# Shaping an antibody Fv against a Cellulomonas STAS domain

The target, a STAS domain-containing protein from Cellulomonas: MTSLSAGDGAGLIRADHAAPHRLVMSGEVDLAVVSTLRRELGVDDDPVRLAQALDGVDEVDMTEVTFADSSALGVIGALVLARQRAGVAPLRVVGAGMPVRSVLEISGMAAFLDLR

The starting antibody Fv: VH: QVQLQQSDAELVKPGASVKISCKASGYTSTSYYMHWVKQKPEQGLEWIGYIYLGDGDTKYNEKFKGKATLTADKSSSTAYMQLNSLTSEDSAVYFCKMSPVAYWGQGTTLTVSS VL: DIVMTQSQKFMSTSLGNRVSVTCKASQNIDFFLAWFQQKPGQSPKTLIYSALLRLSGVPDRFTGSGSGTDFTLTINNVQSEDLAEYFCQQLDELPFTFGGGTKLEIK

Folding the sequences together gives this model.
């Protein structure tokens, strides 16, 4: 996954070509950004299909994220579900700011993540 | 192994206050949320609020603002809930619940009786 | 406040059967839903976070599904120890409201 880039002016999700299997989120990641990502990947709302299209991702870098809503966290949730079913190491989430980290912890999703 | 140990059952008169404790043991981090939940048989479960042990930040269900005050002692990994101006409507079992790790305290029964 | 509705208060089933407990939110909560089991006289036990994510130590016969407003907890191959009350809770916005509960009986 070397050329994936999906954005909507203020936010972006892209593959990191310098680090294999790394997904980078930046700016305001919301429904518009996630819908663009799904359109670029050719998938519907099914989290299983989204995770399959992002196969190989083992880390999400959120260092540059300024806002993330439930849609953005749904991308993380889809990856978590796929990894749990495959019995592999937890997805790493790097650089999530306190608002995003707080939602992940309160919702319980953080129990299934490696938060860095 | 993580355990949440709550203080003993309380029997109190209307108008009094009580302070219920919830001590976390077997967990070395203070980066967690402690939620409080009220259970009455006819009314089911109600979320009261949480406190983040890292910095003491709190959020309350508006229904319980003024009734409940959440505090914590980070050094002892103990969360507290104070309930004020008690009435018979406050008689319930009160649970603490940690997140993101999914542990529940054993419950503290409060009976408010004249 | 978001109202969480569990339309069936009581359900009865036999060992080995499949049962589905439903929960409906009054507005879109995406996947921010947890399922809990409470056996008589005990504290609740968390089964599922984020509508779909089963916690460690929870039997794989428990499965969560749904998103948005309609959620289901499915119990396959029901066992006698599954006698309990099951609650959903939304964790999308304050206050984090619970459903009214569904009591499962094993005949």
């Amino acid at each position: 996954m070397t050329s994936l880039s999906a954005g909507d002016g203020a936010g972006l999700i892209r593959a990191d070509h310098a680090a294999p299997h790394r997904l980078v989120m930046s700016g305001e990641v919301d429904l518009a950004v996630v819908s663009t990502l799904r359109r670029e990947l050719g998938v519907d709302d099914d989290p299983v299909r989204l995770a399959q299209a992002l196969d190989g991702v083992d880390e999400v870098d959120m260092t540059e994220v300024t806002f993330a809503d439930s849609s953005a966290l749904g991308v993380i949730g889809a990856l978590v579900l796929a990894r749990q079913r495959a019995g592999v190491a937890p997805l790493r989430v790097v650089g999530a700011g306190m608002p995003v980290r707080s939602v992940l912890e309160i919702s319980g999703m953080a129990a299934f993540l490696d938060l860095r | 192994q993580v355990q949440l140990q709550q203080s003993d059952a309380e029997l109190v008169k209307p108008g009094a206050s009580v302070k219920i404790s919830c001590k976390a043991s077997g967990y070395t981090s203070t980066s967690y949320y402690m939620h409080w939940v009220k259970q009455k048989p006819e009314q089911g479960l109600e979320w009261i609020g949480y406190i983040y042990l890292g910095d003491g930040d709190t959020k309350y269900n508006e229904k319980f603002k003024g009734k409940a005050t959440l505090t914590a002692d980070k050094s002892s990994s103990t969360a507290y809930m104070q309930l004020n101006s008690l009435t018979s409507e406050d008689s319930a079992v009160y649970f603490c619940k940690m997140s993101p790790v999914a542990y529940w305290g054993q419950g503290t029964t409060l009976t408010v009786s004249s | 406040d978001i109202v969480m509705t569990q339309s069936q208060k009581f359900m009865s089933t036999s060992l080995g059967n499949r049962v589905s407990v439903t929960c409906k939110a009054s507005q879109n909560i995406d996947f921010f839903l947890a399922w809990f089991q409470q056996k008589p006289g005990q504290s609740p036990k968390t089964l599922i976070y984020s509508a779909l994510l089963r916690l460690s130590g929870v039997p794989d016969r428990f499965t969560g599904s749904g998103s948005g407003t309609d959620f289901t907890l499915t119990i396959n191959n029901v066992q006698s120890e599954d006698l309990a009350e099951y609650f959903c809770q939304q964790l999308d916005e304050l206050p984090f409201t619970f459903g009214g509960g569904t009591k499962l009986e094993i005949k």

The site is a mostly helical surface. One stretch runs from S70 to Q84, and another from M98 to F112, with G108 in a loop. Binder residues carry H: for the heavy chain or L: for the light chain, target residues have no prefix, and numbering is sequential along each chain. All structures and binding effects described here are computed, not measured. Each round alters the working design, the best one found up to that point, and is compared with it.

## CDR-H3 and CDR-L2

In round 1, there is reason to expect that H:S99K makes binding much weaker. The serine, in CDR-H3, only grazes E105 and I106, and with lysine the complex cannot be modelled reliably. A positive charge near E105 looks attractive, but the long side chain may have no room here. The serine stays.

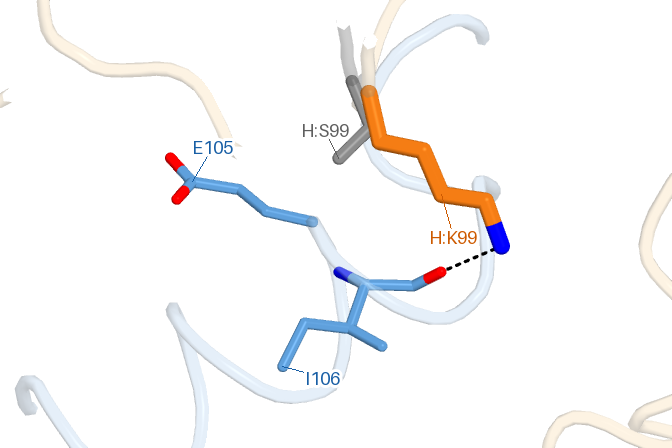
H:S99K beside E105 and I106, with the old side chain in gray, the new one in orange and target residues in blue. Here and below, any dashes link polar atoms that lie close in one sampled model; the text follows the consensus of the predictions, so the two can differ.

What L:L52F does in round 2 is boost predicted binding. Leucine at this CDR-L2 position rests against L81, while phenylalanine keeps that contact and also reaches G77. Glycine leaves a helix surface open, and a flat ring plausibly covers it better. The replacement enters the working design.

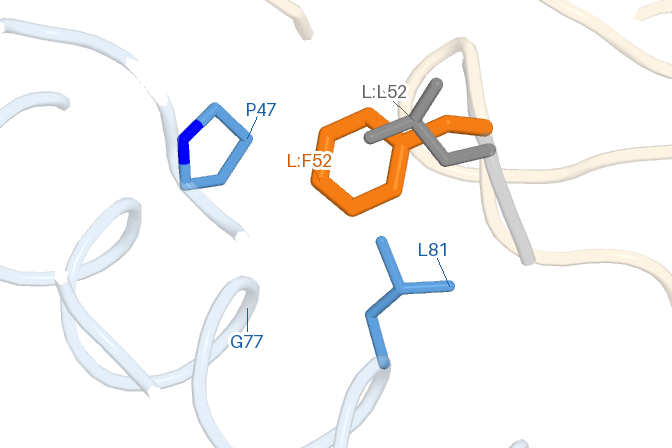
L:L52F with target residues P47, G77 and L81.

## The heavy-chain loops and the light-chain interface

Round 3 combines H:S31D + H:Y33F + H:P100S + L:F32L, and this variant is predicted to bind more favorably than the working design. In CDR-H1, H:D31 brushes E105, where serine had no steady contact. H:F33 gives up the tyrosine's hydrogen bond to S102 but lies against S102, E105 and I106.

In CDR-H3, H:S100 keeps the proline's contact with E105, loses A110, and forms a backbone-to-backbone hydrogen bond with A111. Removing proline frees a backbone NH, which may permit this. In CDR-L1, L:L32 retains S70 but releases L73, V103 and S107, and neighboring L:F31 loses M109. All four replacements are carried forward, though none can be credited individually.

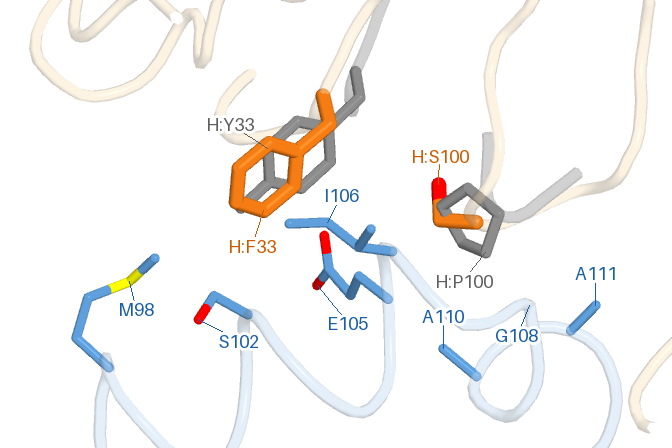
H:Y33F and H:P100S with target residues including S102, E105, I106 and A111.

In round 4, the predicted affinity of the L:Y49G variant comes out far behind. This framework tyrosine lies against G108 and F112, whereas glycine makes no lasting contact. The likely cost is the loss of a broad aromatic surface over the target's loop and phenylalanine ring. Tyrosine is retained.

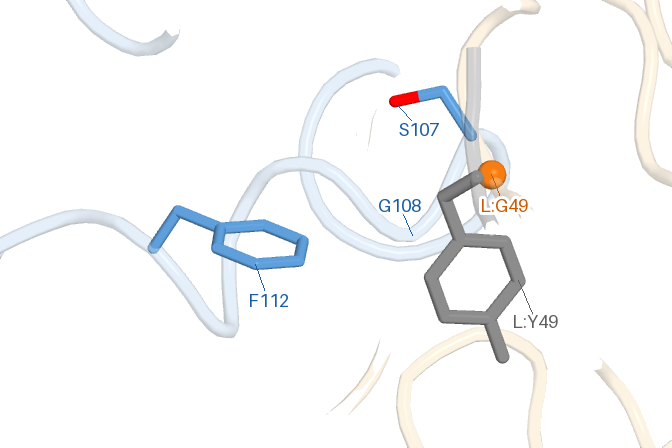
L:Y49G with target residues S107, G108 and F112.

H:D55N, in round 5, is predicted to leave affinity about where it is. Neither aspartate nor asparagine at this CDR-H2 position steadily touches the target, which probably explains why removing the charge matters so little. The working design is unchanged.

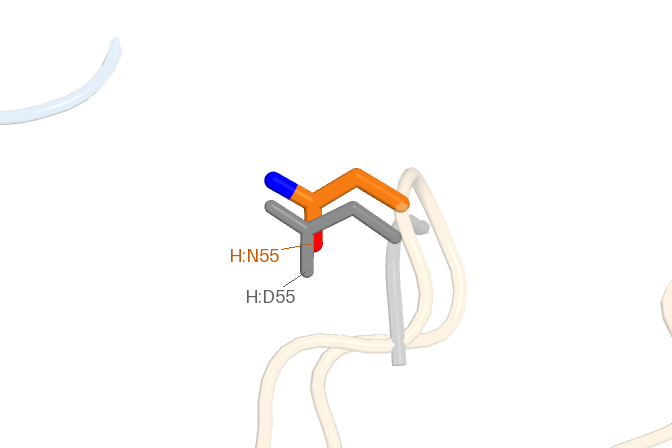
H:D55N, with no target residue close enough to be drawn.

In round 6, H:V101K is expected to make binding neither stronger nor weaker. The CDR-H3 valine has only a glancing contact with A111, and lysine has no steady one. Elsewhere, L:F52 picks up P47. This position appears peripheral enough to accept a charge, but the replacement is not kept.

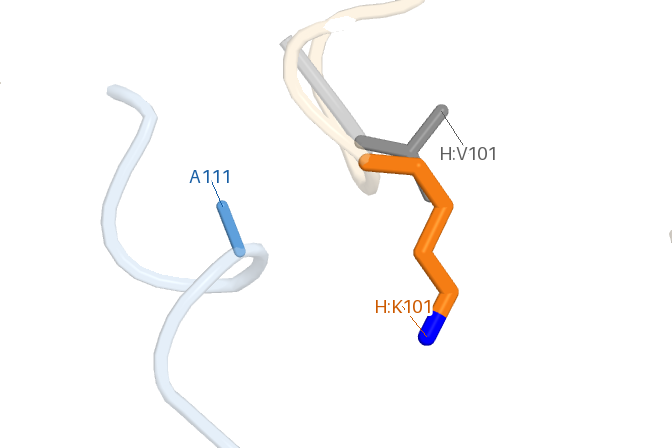
H:V101K near target residue A111.

## Around L81 and F112

The modelled effect of L:L53E in round 7 is to reduce binding sharply. This CDR-L2 leucine nestles among V80, L81, M109 and F112. Glutamate still touches V80 and F112 and hydrogen-bonds to the L81 backbone, while L:F31 trades S70 for M109. One hydrogen bond probably cannot repay the cost of stripping water from a carboxylate in such nonpolar surroundings. Leucine stays.

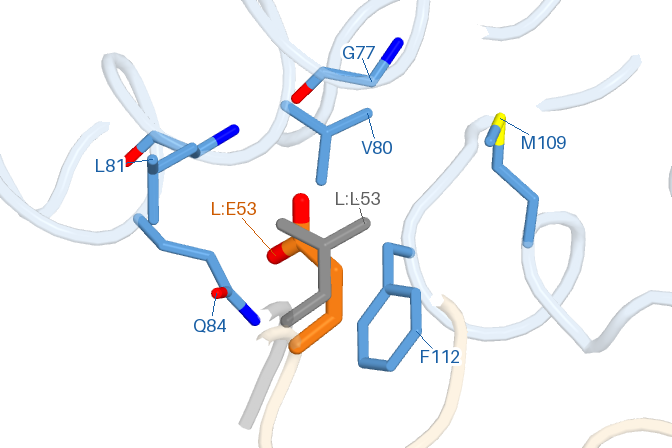
L:L53E with target residues including V80, L81, M109 and F112.

Round 8 brings H:F33V + H:S100K + L:L53F + L:L55A, and the variant is computed to bind far less favorably than the working design. Beforehand, H:F33 covers S102, E105 and I106, H:S100 meets E105 and A111, L:L53 fills its hydrophobic patch, and L:L55 touches F112. Afterward, no dependable binding geometry emerges. Smaller side chains could leave gaps and larger ones could crowd the interface, but the responsible replacement cannot be identified. All are discarded.

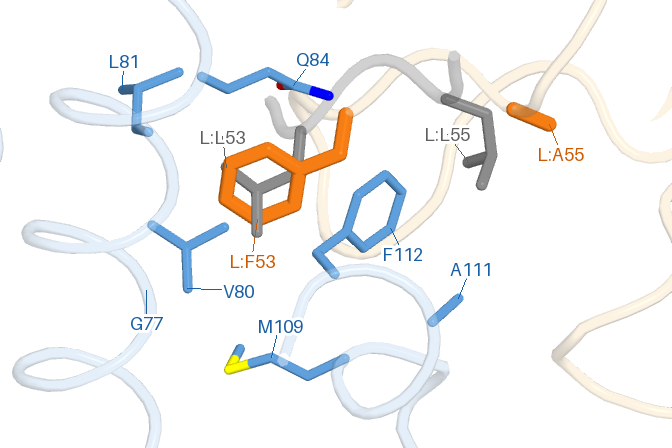
L:L53F and L:L55A with target residues including V80, L81, M109 and F112.

In round 9, the computed affinity of the L:Y49N variant falls behind that of the working design. Asparagine stays against G108 and adds a hydrogen bond to its backbone, but loses the tyrosine's contact with F112. Together with the glycine result, this suggests that reaching F112 with a large side chain matters more than a new polar bond. Tyrosine remains.

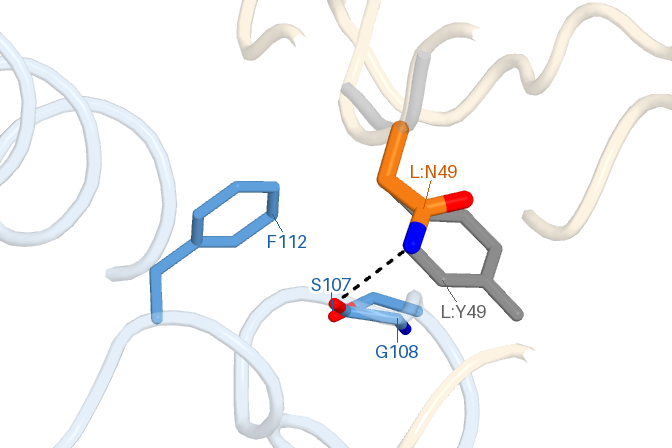
L:Y49N with target residues S107, G108 and F112.

L:R54K, in round 10, is predicted to roughly preserve affinity. This CDR-L2 residue hydrogen-bonds to Q84 through its own backbone, which lysine offers just as arginine does. L:F52 again gains P47, with no evident benefit. Arginine is kept.

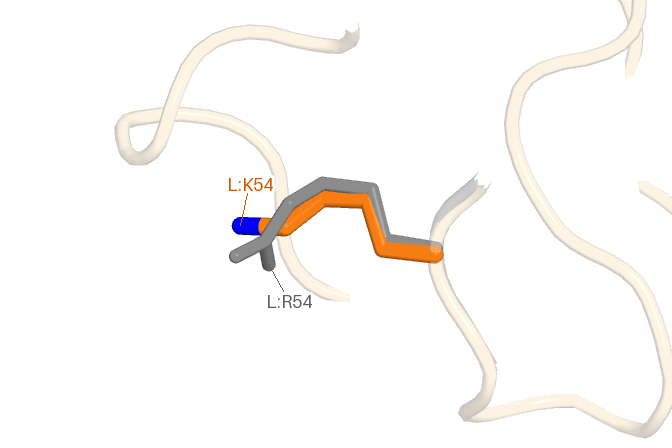
L:R54K, shown without any target residue.

## CDR-H1 and the light-chain contacts

In round 11, there is reason to expect that H:F33I leaves binding much the same. Isoleucine loses the phenylalanine's contact with S102 but keeps E105 and I106. An aromatic ring therefore seems unnecessary, provided a nonpolar side chain covers that pair. Phenylalanine stays in the working design.

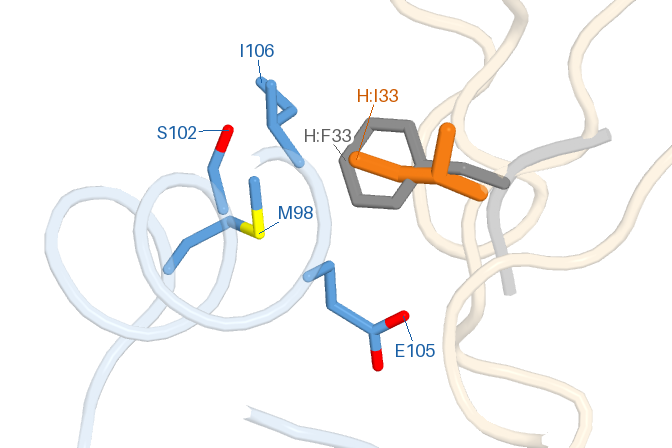
H:F33I with target residues M98, S102, E105 and I106.

What L:F31Q does in round 12 is strengthen predicted binding. The CDR-L1 phenylalanine lies against S70, L73 and G74, and glutamine exchanges these contacts for a hydrogen bond to the S70 backbone. The spot may be exposed enough that a well-placed amide suits it better than a bulky ring. The replacement joins the working design.

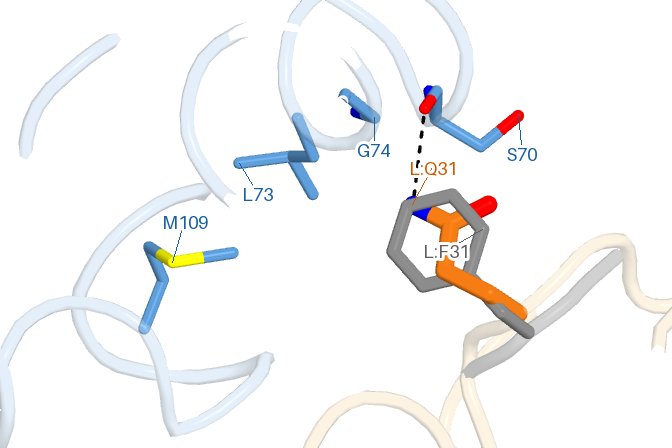
L:F31Q with target residues S70, L73, G74 and M109.

Round 13 repeats L:Y49G, now with L:Q31 present, and the variant is predicted to bind less favorably than the working design. Tyrosine's contacts with G108 and F112 dwindle to a faint touch on F112. The penalty is smaller than in round 4 but points to the same need for a large side chain. Tyrosine is retained.

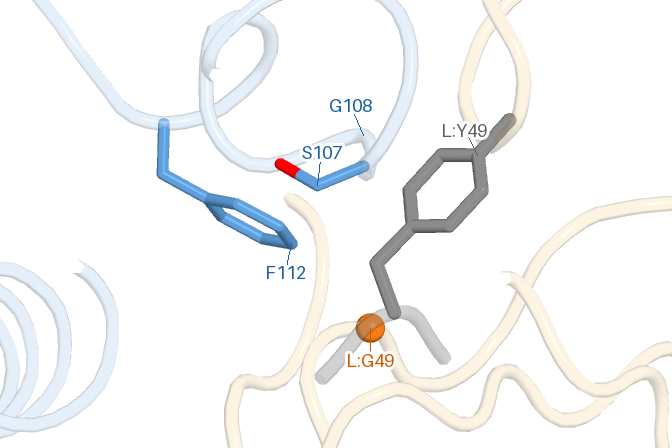
L:Y49G beside target residues S107, G108 and F112.

In round 14, the predicted affinity of the H:F33W variant comes out about even. Tryptophan keeps S102, E105 and I106 and extends to M98 and R101. Since isoleucine, phenylalanine and tryptophan perform alike, the shared contacts with E105 and I106 may supply most of what this position offers. The larger ring is not adopted.

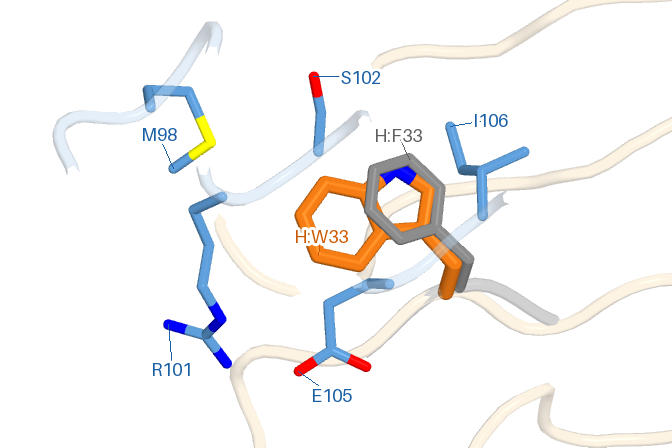
H:F33W with target residues M98, R101, S102, E105 and I106.

L:L53I, in round 15, is predicted to reduce affinity. Isoleucine keeps V80, M109 and F112 but exchanges L81 for G77, and L:F52 loses its own contact with G77. Isoleucine matches leucine in size but branches nearer the backbone, so shape appears to matter here as well as hydrophobicity. Leucine stays.

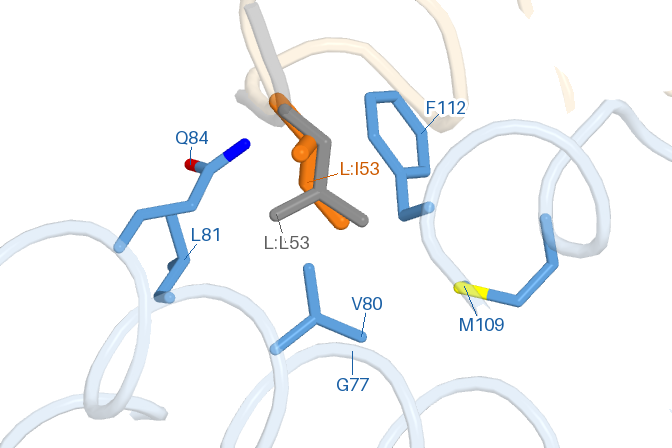
L:L53I with target residues including G77, V80, L81 and F112.

Round 16 returns to L:R54K, this time alongside L:Q31, and binding is again expected to be neither stronger nor weaker. The binder's backbone keeps its hydrogen bond to Q84 with either side chain, consistent with the two being interchangeable here. The working design keeps arginine.

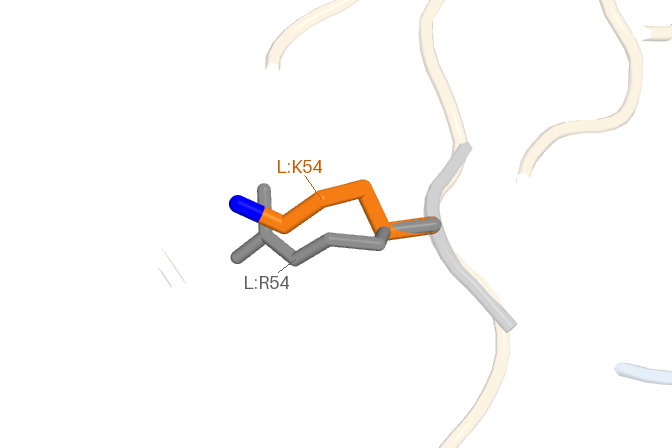
L:R54K, with no target residue near enough to appear.

The computed effect of L:L91T in round 17 is to weaken binding. Leucine at this CDR-L3 position sits against S107, whereas threonine only skims I106 and S107. The shorter, more polar side chain probably leaves this space underfilled, and leucine is retained.

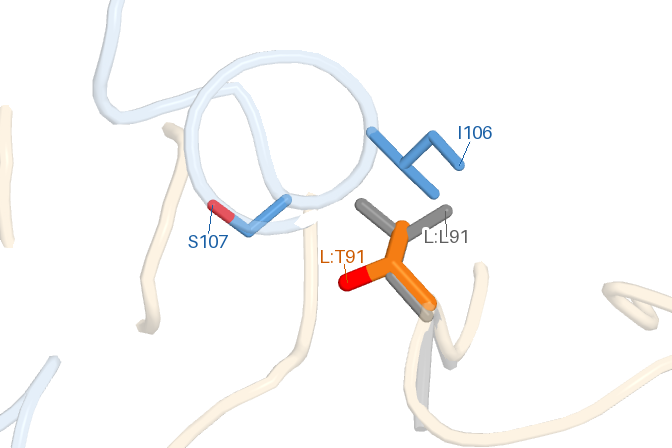
L:L91T with target residues I106 and S107.

## The resulting complex

The best design overall is the one reached in round 12, carrying H:S31D + H:Y33F + H:P100S + L:F31Q + L:F32L + L:L52F. It is predicted to bind far better than the starting Fv, and its interface is modelled with confidence.

Its sequence: VH: QVQLQQSDAELVKPGASVKISCKASGYTSTDYFMHWVKQKPEQGLEWIGYIYLGDGDTKYNEKFKGKATLTADKSSSTAYMQLNSLTSEDSAVYFCKMSSVAYWGQGTTLTVSS VL: DIVMTQSQKFMSTSLGNRVSVTCKASQNIDQLLAWFQQKPGQSPKTLIYSAFLRLSGVPDRFTGSGSGTDFTLTINNVQSEDLAEYFCQQLDELPFTFGGGTKLEIK

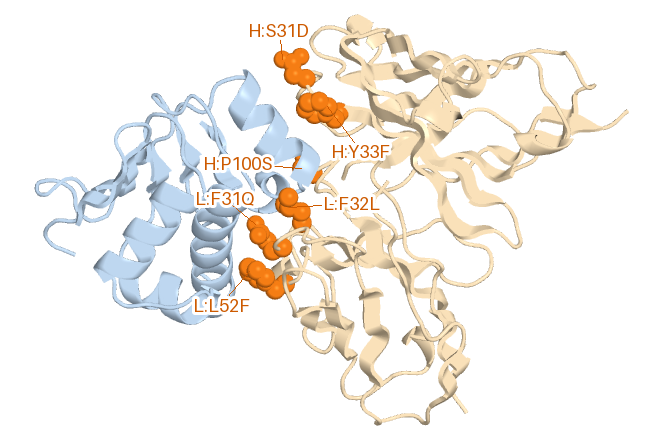
The whole final complex, with the target in pale blue, the binder in pale orange and side chains that differ from the start as orange spheres.

## What the target wants from a binder

The predictions favor close nonpolar contact around V80, L81, M109 and F112. Leucine suits L:53, tyrosine at L:49 spans G108 and F112, and phenylalanine at L:52 covers P47, G77 and L81. L:L55 also meets F112, though it is never tested alone.

Along S102 to S107, they favor leucine at L:91 and a sizable hydrophobic residue at H:33, where isoleucine, phenylalanine and tryptophan serve about equally. H:Y50 and L:F96 against I106, and H:Y52 against M98, complete this face but are untested.

At S70, the modelled preference is polar: glutamine at L:31 hydrogen-bonds to the target's backbone, beside a hydrogen bond from L:D30. L:54 holds Q84 through its backbone and accepts arginine or lysine, while H:55 and H:101 appear indifferent to the replacements tried.

The predictions argue against lysine at H:99, glutamate or isoleucine at L:53, and the smaller side chains tried at L:49 and L:91. A new hydrogen bond accompanies a predicted gain at S70, but near F112 it does not make up for lost nonpolar contact.